A tryptophan sits at one end of this site, with a strip of valines and leucines running from it toward a pair of phenylalanines. The surface belongs to our target, the core shell protein Gag P30 domain-containing protein of Chiloscyllium punctatum.

Target sequence: MVILGIKEAAPRSQNFVKSFEVRQEKDETPSAFLKRLKEATRKYSGMDPDNPLAEGLLKVQFVTKSWPDIQKKLQKLDGWSERQMEELLREAQKVYVKRED

Starting minibinder, 83 residues: PSEEEEEEERKKNEEDDRFLKELLNLYEKRINTLREEGEEDMAEALTKQAIEIVLNFIGSVESPEAKEKLLREFREFKKKILQ

Predicted starting complex, target first:
């Protein structure tokens, strides 16, 4: 009866879901937001953010969890899912900078 | 509606359709990869997240006709992923 099935760390799937809860915060730059997304990925999924699986998911999170105007810009990019993350970041930064107006 | 408004709506609907197709394709590949590696619990978690994100996106689409087209594409995705 004495088994290690008493209490496990939270199942990986539940931790994995927590990485999906990160959203761009008020006054947060796109670069800072992406950095937090990478940290959440490592913390909650255990995957290296550079892992191909994690990288693809990171792009989805960056596109769908950015501020609405940034999200709209990125959604218009043909082939956004195959573009490099740096390109997506540059496009997001262009929208961010224009907001100062 | 003016010709300009109709063209803008058509362009937006095309952009929405393209975005959804890319989003679904990305999720399908990642979910399948997790399943091939035996990570069924994580694949299920990712599937649930994909459904939430896609439904939220489709819900934001204003045109009823465009929304219905996207929902049909989503249904096909679900058939592939849900067993």

The binder's first helix lies along the target's W80, V60 and L53, while its second covers F16, F20 and T64. Each mutant is built on the working design, the best one so far, and compared with it. All structures and effects here come from computation, not experiment.

We begin with F57L, at a second-helix phenylalanine that rests on the target's Q75. Grafting it onto the starting design greatly loosens the predicted grip. The mutant cannot be placed reliably, so a need for the large ring is only a guess.

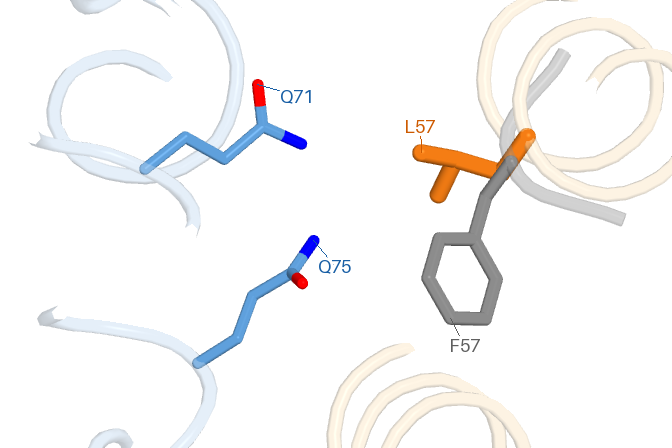
F57L near the target's Q71 and Q75, with the old side chain gray, the new one orange and target residues blue. Dashes in these pictures mark polar contacts in a single prediction; only those that persist from model to model count as bonds in the text.

D16E lengthens a first-helix aspartate that has no steady contact with the target. It leaves the modelled hold tighter and joins the working design. The glutamate has no steady partner either, so contacts don't explain the gain.

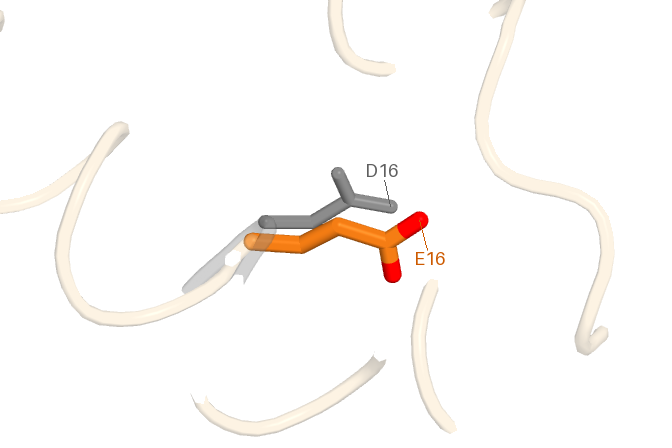
D16E, with no target residue close enough to draw.

The next mutant pairs L34F with I53K, where the old residues touch the target's L53 and T64, respectively. Incorporating both is predicted to reduce affinity sharply. The phenylalanine adds contacts with the target's F16 and M47, while the lysine meets V60 and hydrogen bonds to T64 but sits near K65. Repulsion between the lysines may outweigh those additions, though neither edit is tested alone.

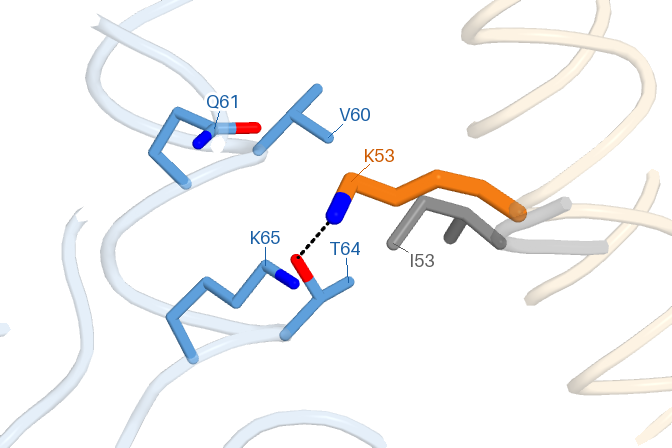
I53K beside the target's V60, Q61, T64 and K65.

F19T and L23V alter neighbors on the first helix: F19 lies against the target's V63, Q75 and W80, and L23 against V60 and W80. In the model, the pair seems highly unfavorable to binding. No dependable pose emerges, perhaps because the smaller side chains cover too little of the patch around W80.

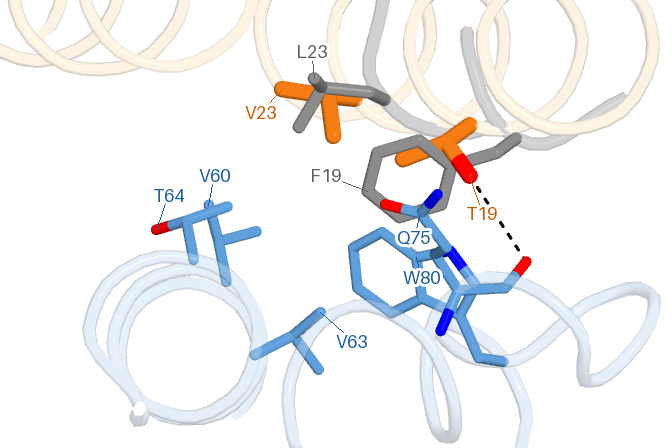
F19T and L23V with the target's V60, V63, T64, Q75 and W80.

L34P replaces a first-helix leucine that leans on the target's L53. The binder is now expected to bind far less readily. Proline loses that contact, and the salt bridge from binder E39 to target R12 goes too, suggesting that it disturbs the helix and the nearby loop.

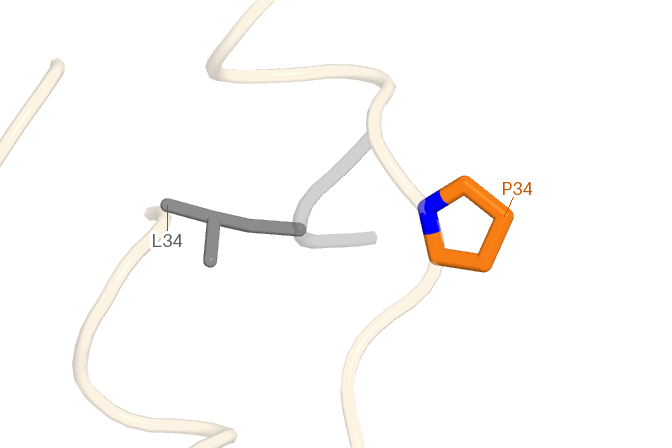
L34P, with the old binder laid onto the new pose and no target residue near enough to draw.

I53P puts proline in the second helix, where isoleucine meets the target's T64. The predicted grip is about unchanged, and the working design keeps its isoleucine. Proline still touches T64, which may be why it is tolerated.

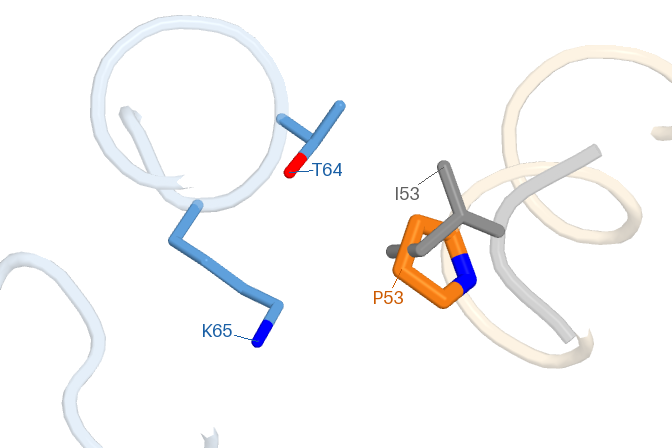
I53P next to the target's T64 and K65.

F19W enlarges the first-helix ring that rests on the target's V63, Q75 and W80. It leaves the modelled hold far looser. Tryptophan keeps all three partners, but binder L26 loses target G56, so the bulkier ring may nudge the helix out of place.

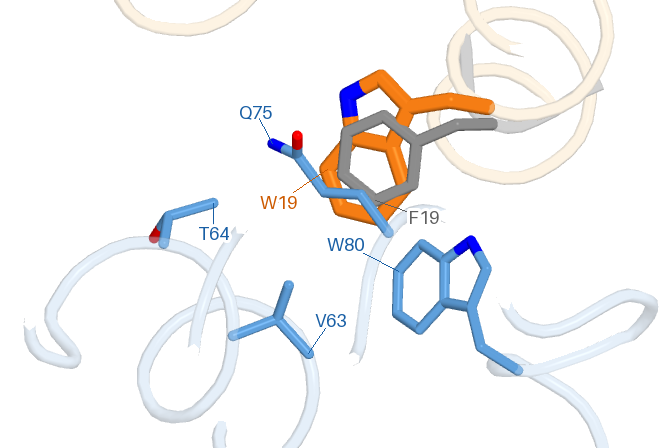
F19W among the target's V63, T64, Q75 and W80.

L46P comes with E52D. The leucine contacts the target's F20 and L57, while the glutamate has no regular partner. The edits leave the computed hold roughly as it was, and neither is kept. The binder sits differently, however, with proline grazing the target's L53 and aspartate forming a salt bridge to R12, so this says little about proline in the original pose.

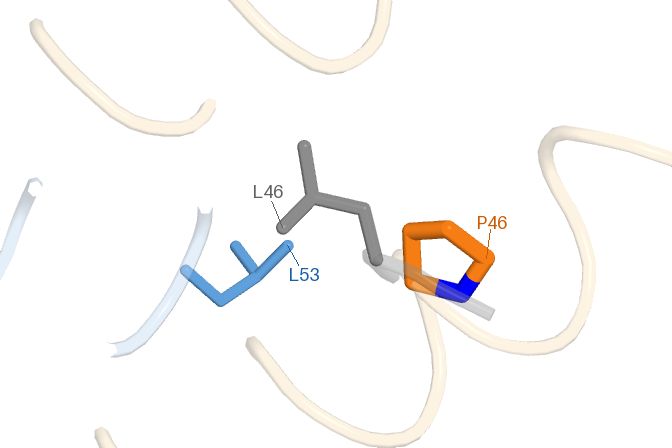
L46P near the target's L53, with the old binder laid onto the new pose.

A45G removes a methyl group that brushes the target's S13, F16, V17 and F20. Predicted affinity falls steeply. The same faint contacts remain, so the cost may come from glycine's flexibility weakening the second helix.

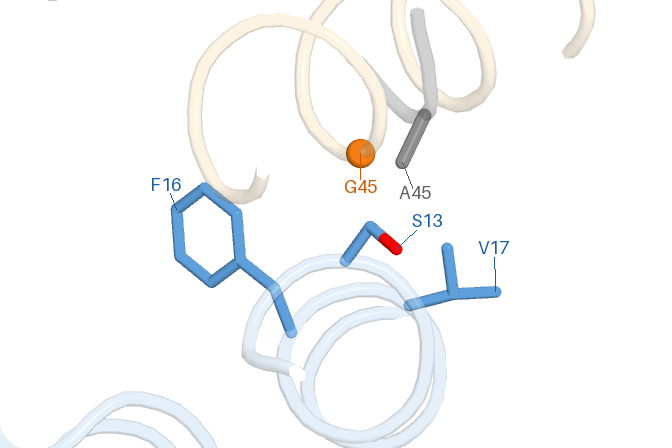
A45G facing the target's S13, F16 and V17.

R18H changes a first-helix arginine that, in the working design, just reaches the target's D78. The edit looks strongly unfavorable to modelled binding. Histidine makes no lasting contact, and binder L46 loses target F20. A shorter, mostly neutral side chain is probably a poorer partner for the aspartate.

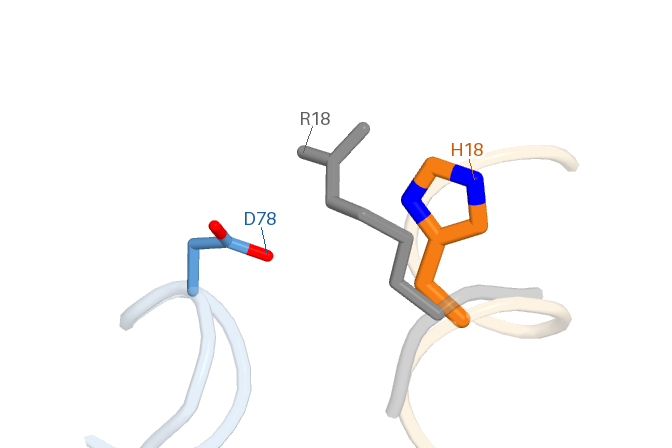
R18H near the target's D78.

F19Y adds a hydroxyl to the ring lying against the target's V63, Q75 and W80. The binder is now predicted to bind more readily, and this becomes the working design. Tyrosine keeps the same partners, while binder T33 and F57 pick up the target's L53 and Q75, respectively. The benefit may come from a subtle settling of the whole interface.

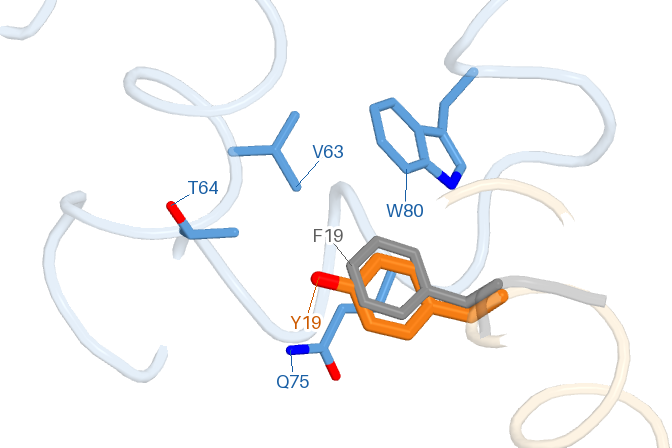
F19Y among the target's V63, T64, Q75 and W80.

Q49K places a positive charge on the second helix, where glutamine touches the target's F20. Adding it loosens the computed grip dramatically. The pose is too uncertain to read, but repulsion from the target's nearby K65 is a plausible cause.

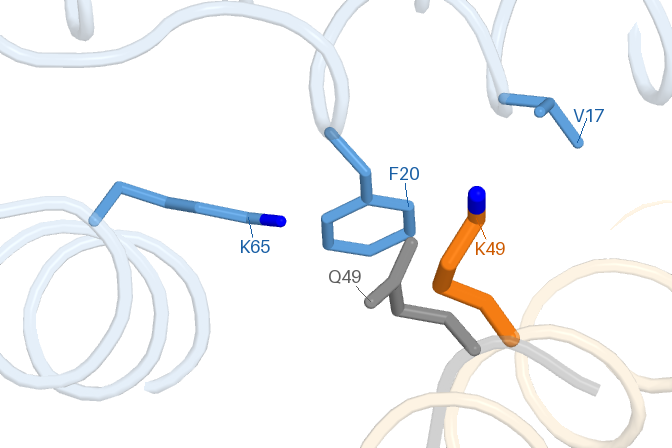
Q49K with the target's V17, F20 and K65.

Y19F and I53L come together, at residues touching the target's V63, Q75 and W80 in one case and T64 in the other. They leave the predicted hold much looser. Both new residues keep those partners, but the contacts recently gained by binder T33 and F57 vanish. Leucine's different shape, the missing hydroxyl or the two together may unsettle the interface.

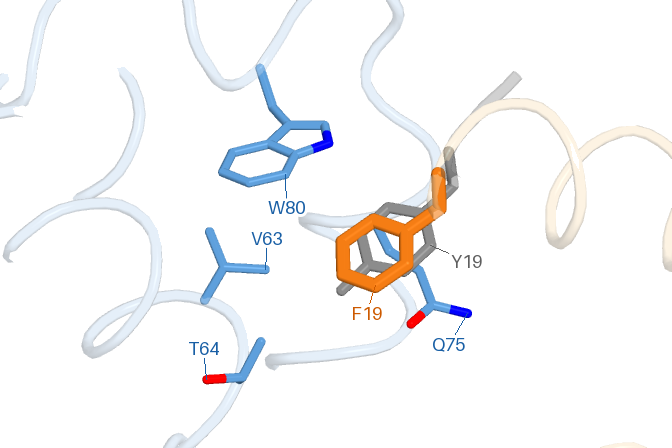
Y19F with the target's V63, T64, Q75 and W80.

R18K and E39D both preserve charge. Binder R18 here forms a salt bridge with the target's D78 and a hydrogen bond to the backbone of K76, while E39, in the loop, pairs with the target's R12. Incorporating the two is expected to cut affinity heavily. Both salt bridges survive, but the backbone bond disappears, as does some packing on the target's F20, L53 and L57. Reach and geometry seem to matter beyond charge, though either edit could be responsible.

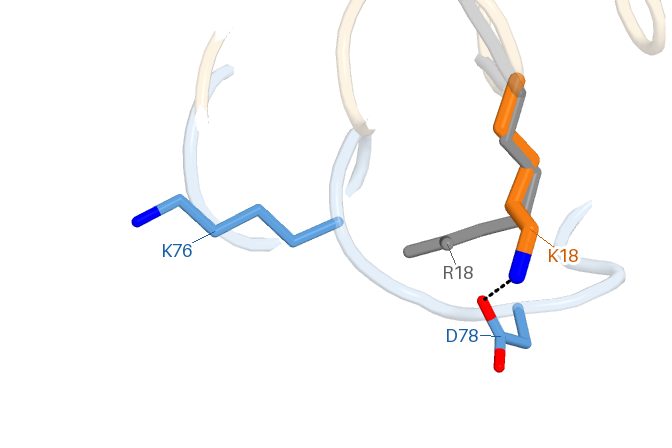
R18K beside the target's K76 and D78.

R30L and Q49E edit one helix each: the arginine lies on the target's L53 and L57, and the glutamine on F20. The combination appears favorable to predicted binding, and both enter the working design. Leucine keeps the arginine's partners and adds the target's G56, while glutamate keeps F20 and gains a salt bridge to K65. A greasy residue on a greasy patch and an acid beside a lysine both make sense, but their contributions can't be separated.

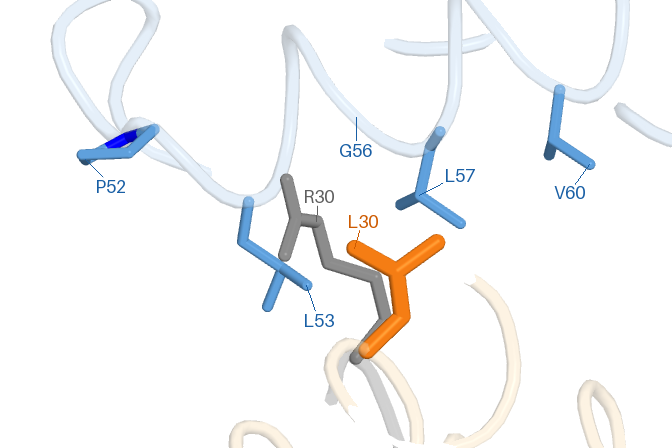
R30L against the target's P52, L53, G56, L57 and V60.

Y19D and L30F change the ring beside the target's V63, Q75 and W80 and the leucine over L53, G56 and L57. The modelled binder now binds far less readily. Its pose shifts, with phenylalanine reaching the target's M47 and aspartate only skimming Q75, G79 and W80. Trading an aromatic ring for a small charge is a likely culprit, though the bulkier residue 30 may contribute.

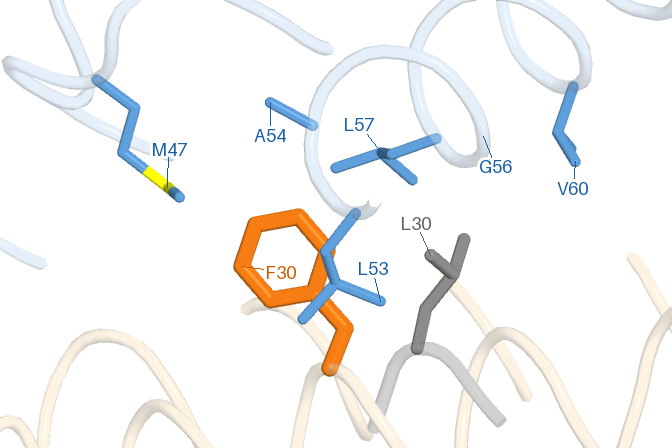
L30F with the target's M47, L53, A54, G56, L57 and V60.

Y19F alone takes the hydroxyl off the ring that meets the target's V63, Q75 and W80. The predicted grip stays about the same, and tyrosine is retained. Phenylalanine makes the same contacts, suggesting that in this working design the ring matters more than the hydroxyl.

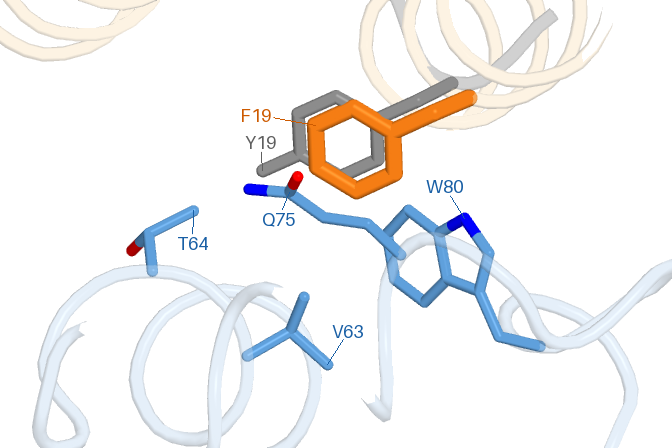
Y19F beside the target's V63, T64, Q75 and W80.

L26V and K29T shorten two first-helix residues, one resting on the target's W80 and one just grazing E82. They leave the computed hold much as it was and are not carried forward. Valine touches the target's V60 and W80, probably standing in for leucine, while threonine gives up only a marginal contact.

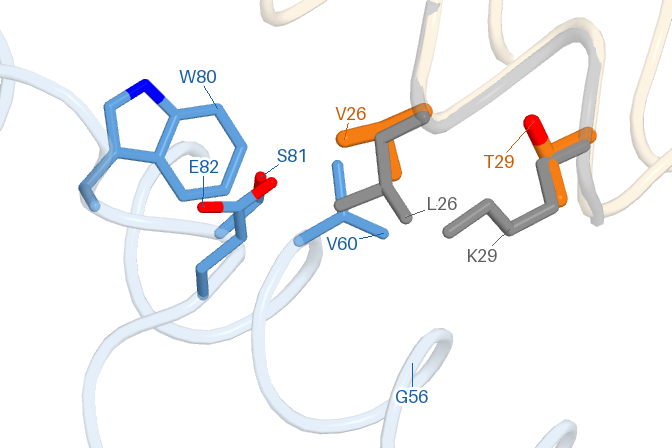
L26V and K29T near the target's G56, V60, W80, S81 and E82.

Y19F returns with D41N. The tyrosine sits on the target's V63, Q75 and W80, and the second-helix aspartate on S13. The pair is not expected to alter affinity appreciably, so the working design stands. All those contacts persist, which suggests that the charge at binder position 41 is dispensable.

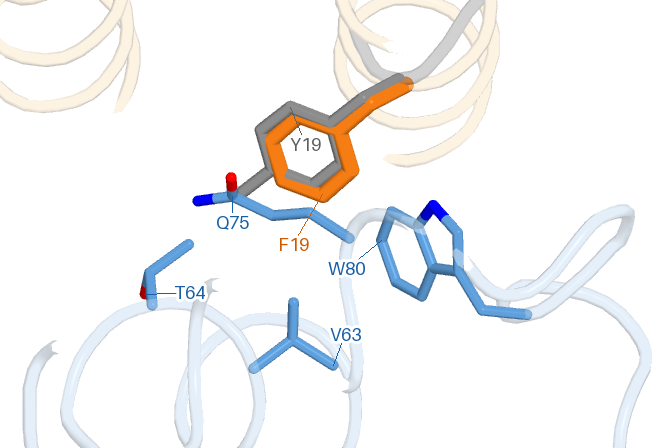
Y19F against the target's V63, T64, Q75 and W80.

The best design overall carries D16E, F19Y, R30L and Q49E. It is predicted to bind far better than the start, with a confidently modelled interface.

Final sequence: PSEEEEEEERKKNEEEDRYLKELLNLYEKLINTLREEGEEDMAEALTKEAIEIVLNFIGSVESPEAKEKLLREFREFKKKILQ

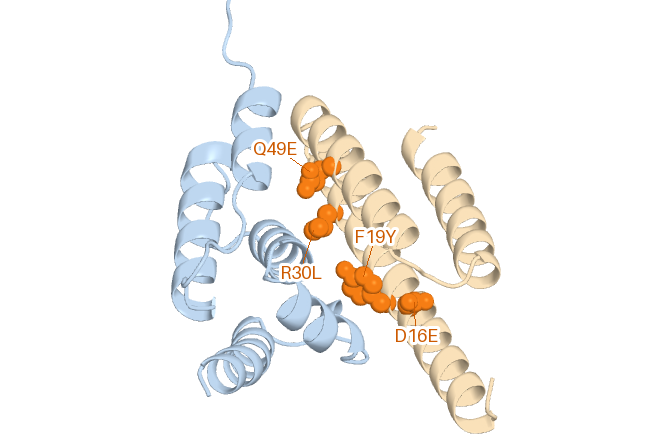
The whole final complex, with the target pale blue, the binder pale orange and side chains that differ from the start as orange spheres.

The predictions favor a binder with tyrosine or phenylalanine at position 19, against the target's V63, Q75 and W80. Around it, binder L23 and a leucine or valine at 26 cover the tryptophan, R18 reaches the target's K76 and D78, and E22, never edited, hydrogen bonds to the target backbone from G79 to S81. Leucines at binder positions 30 and 34 suit the patch around the target's L53. Glutamates at 39 and 49 pair with the target's R12 and K65, and the second helix does well to keep A45 and F57.

The same predictions argue against tryptophan at binder position 19, histidine at 18, proline at 34, glycine at 45, leucine at 57 and lysine at 49. Small polar residues at 19 and lysine at 53 also look risky, though that evidence comes only from paired edits.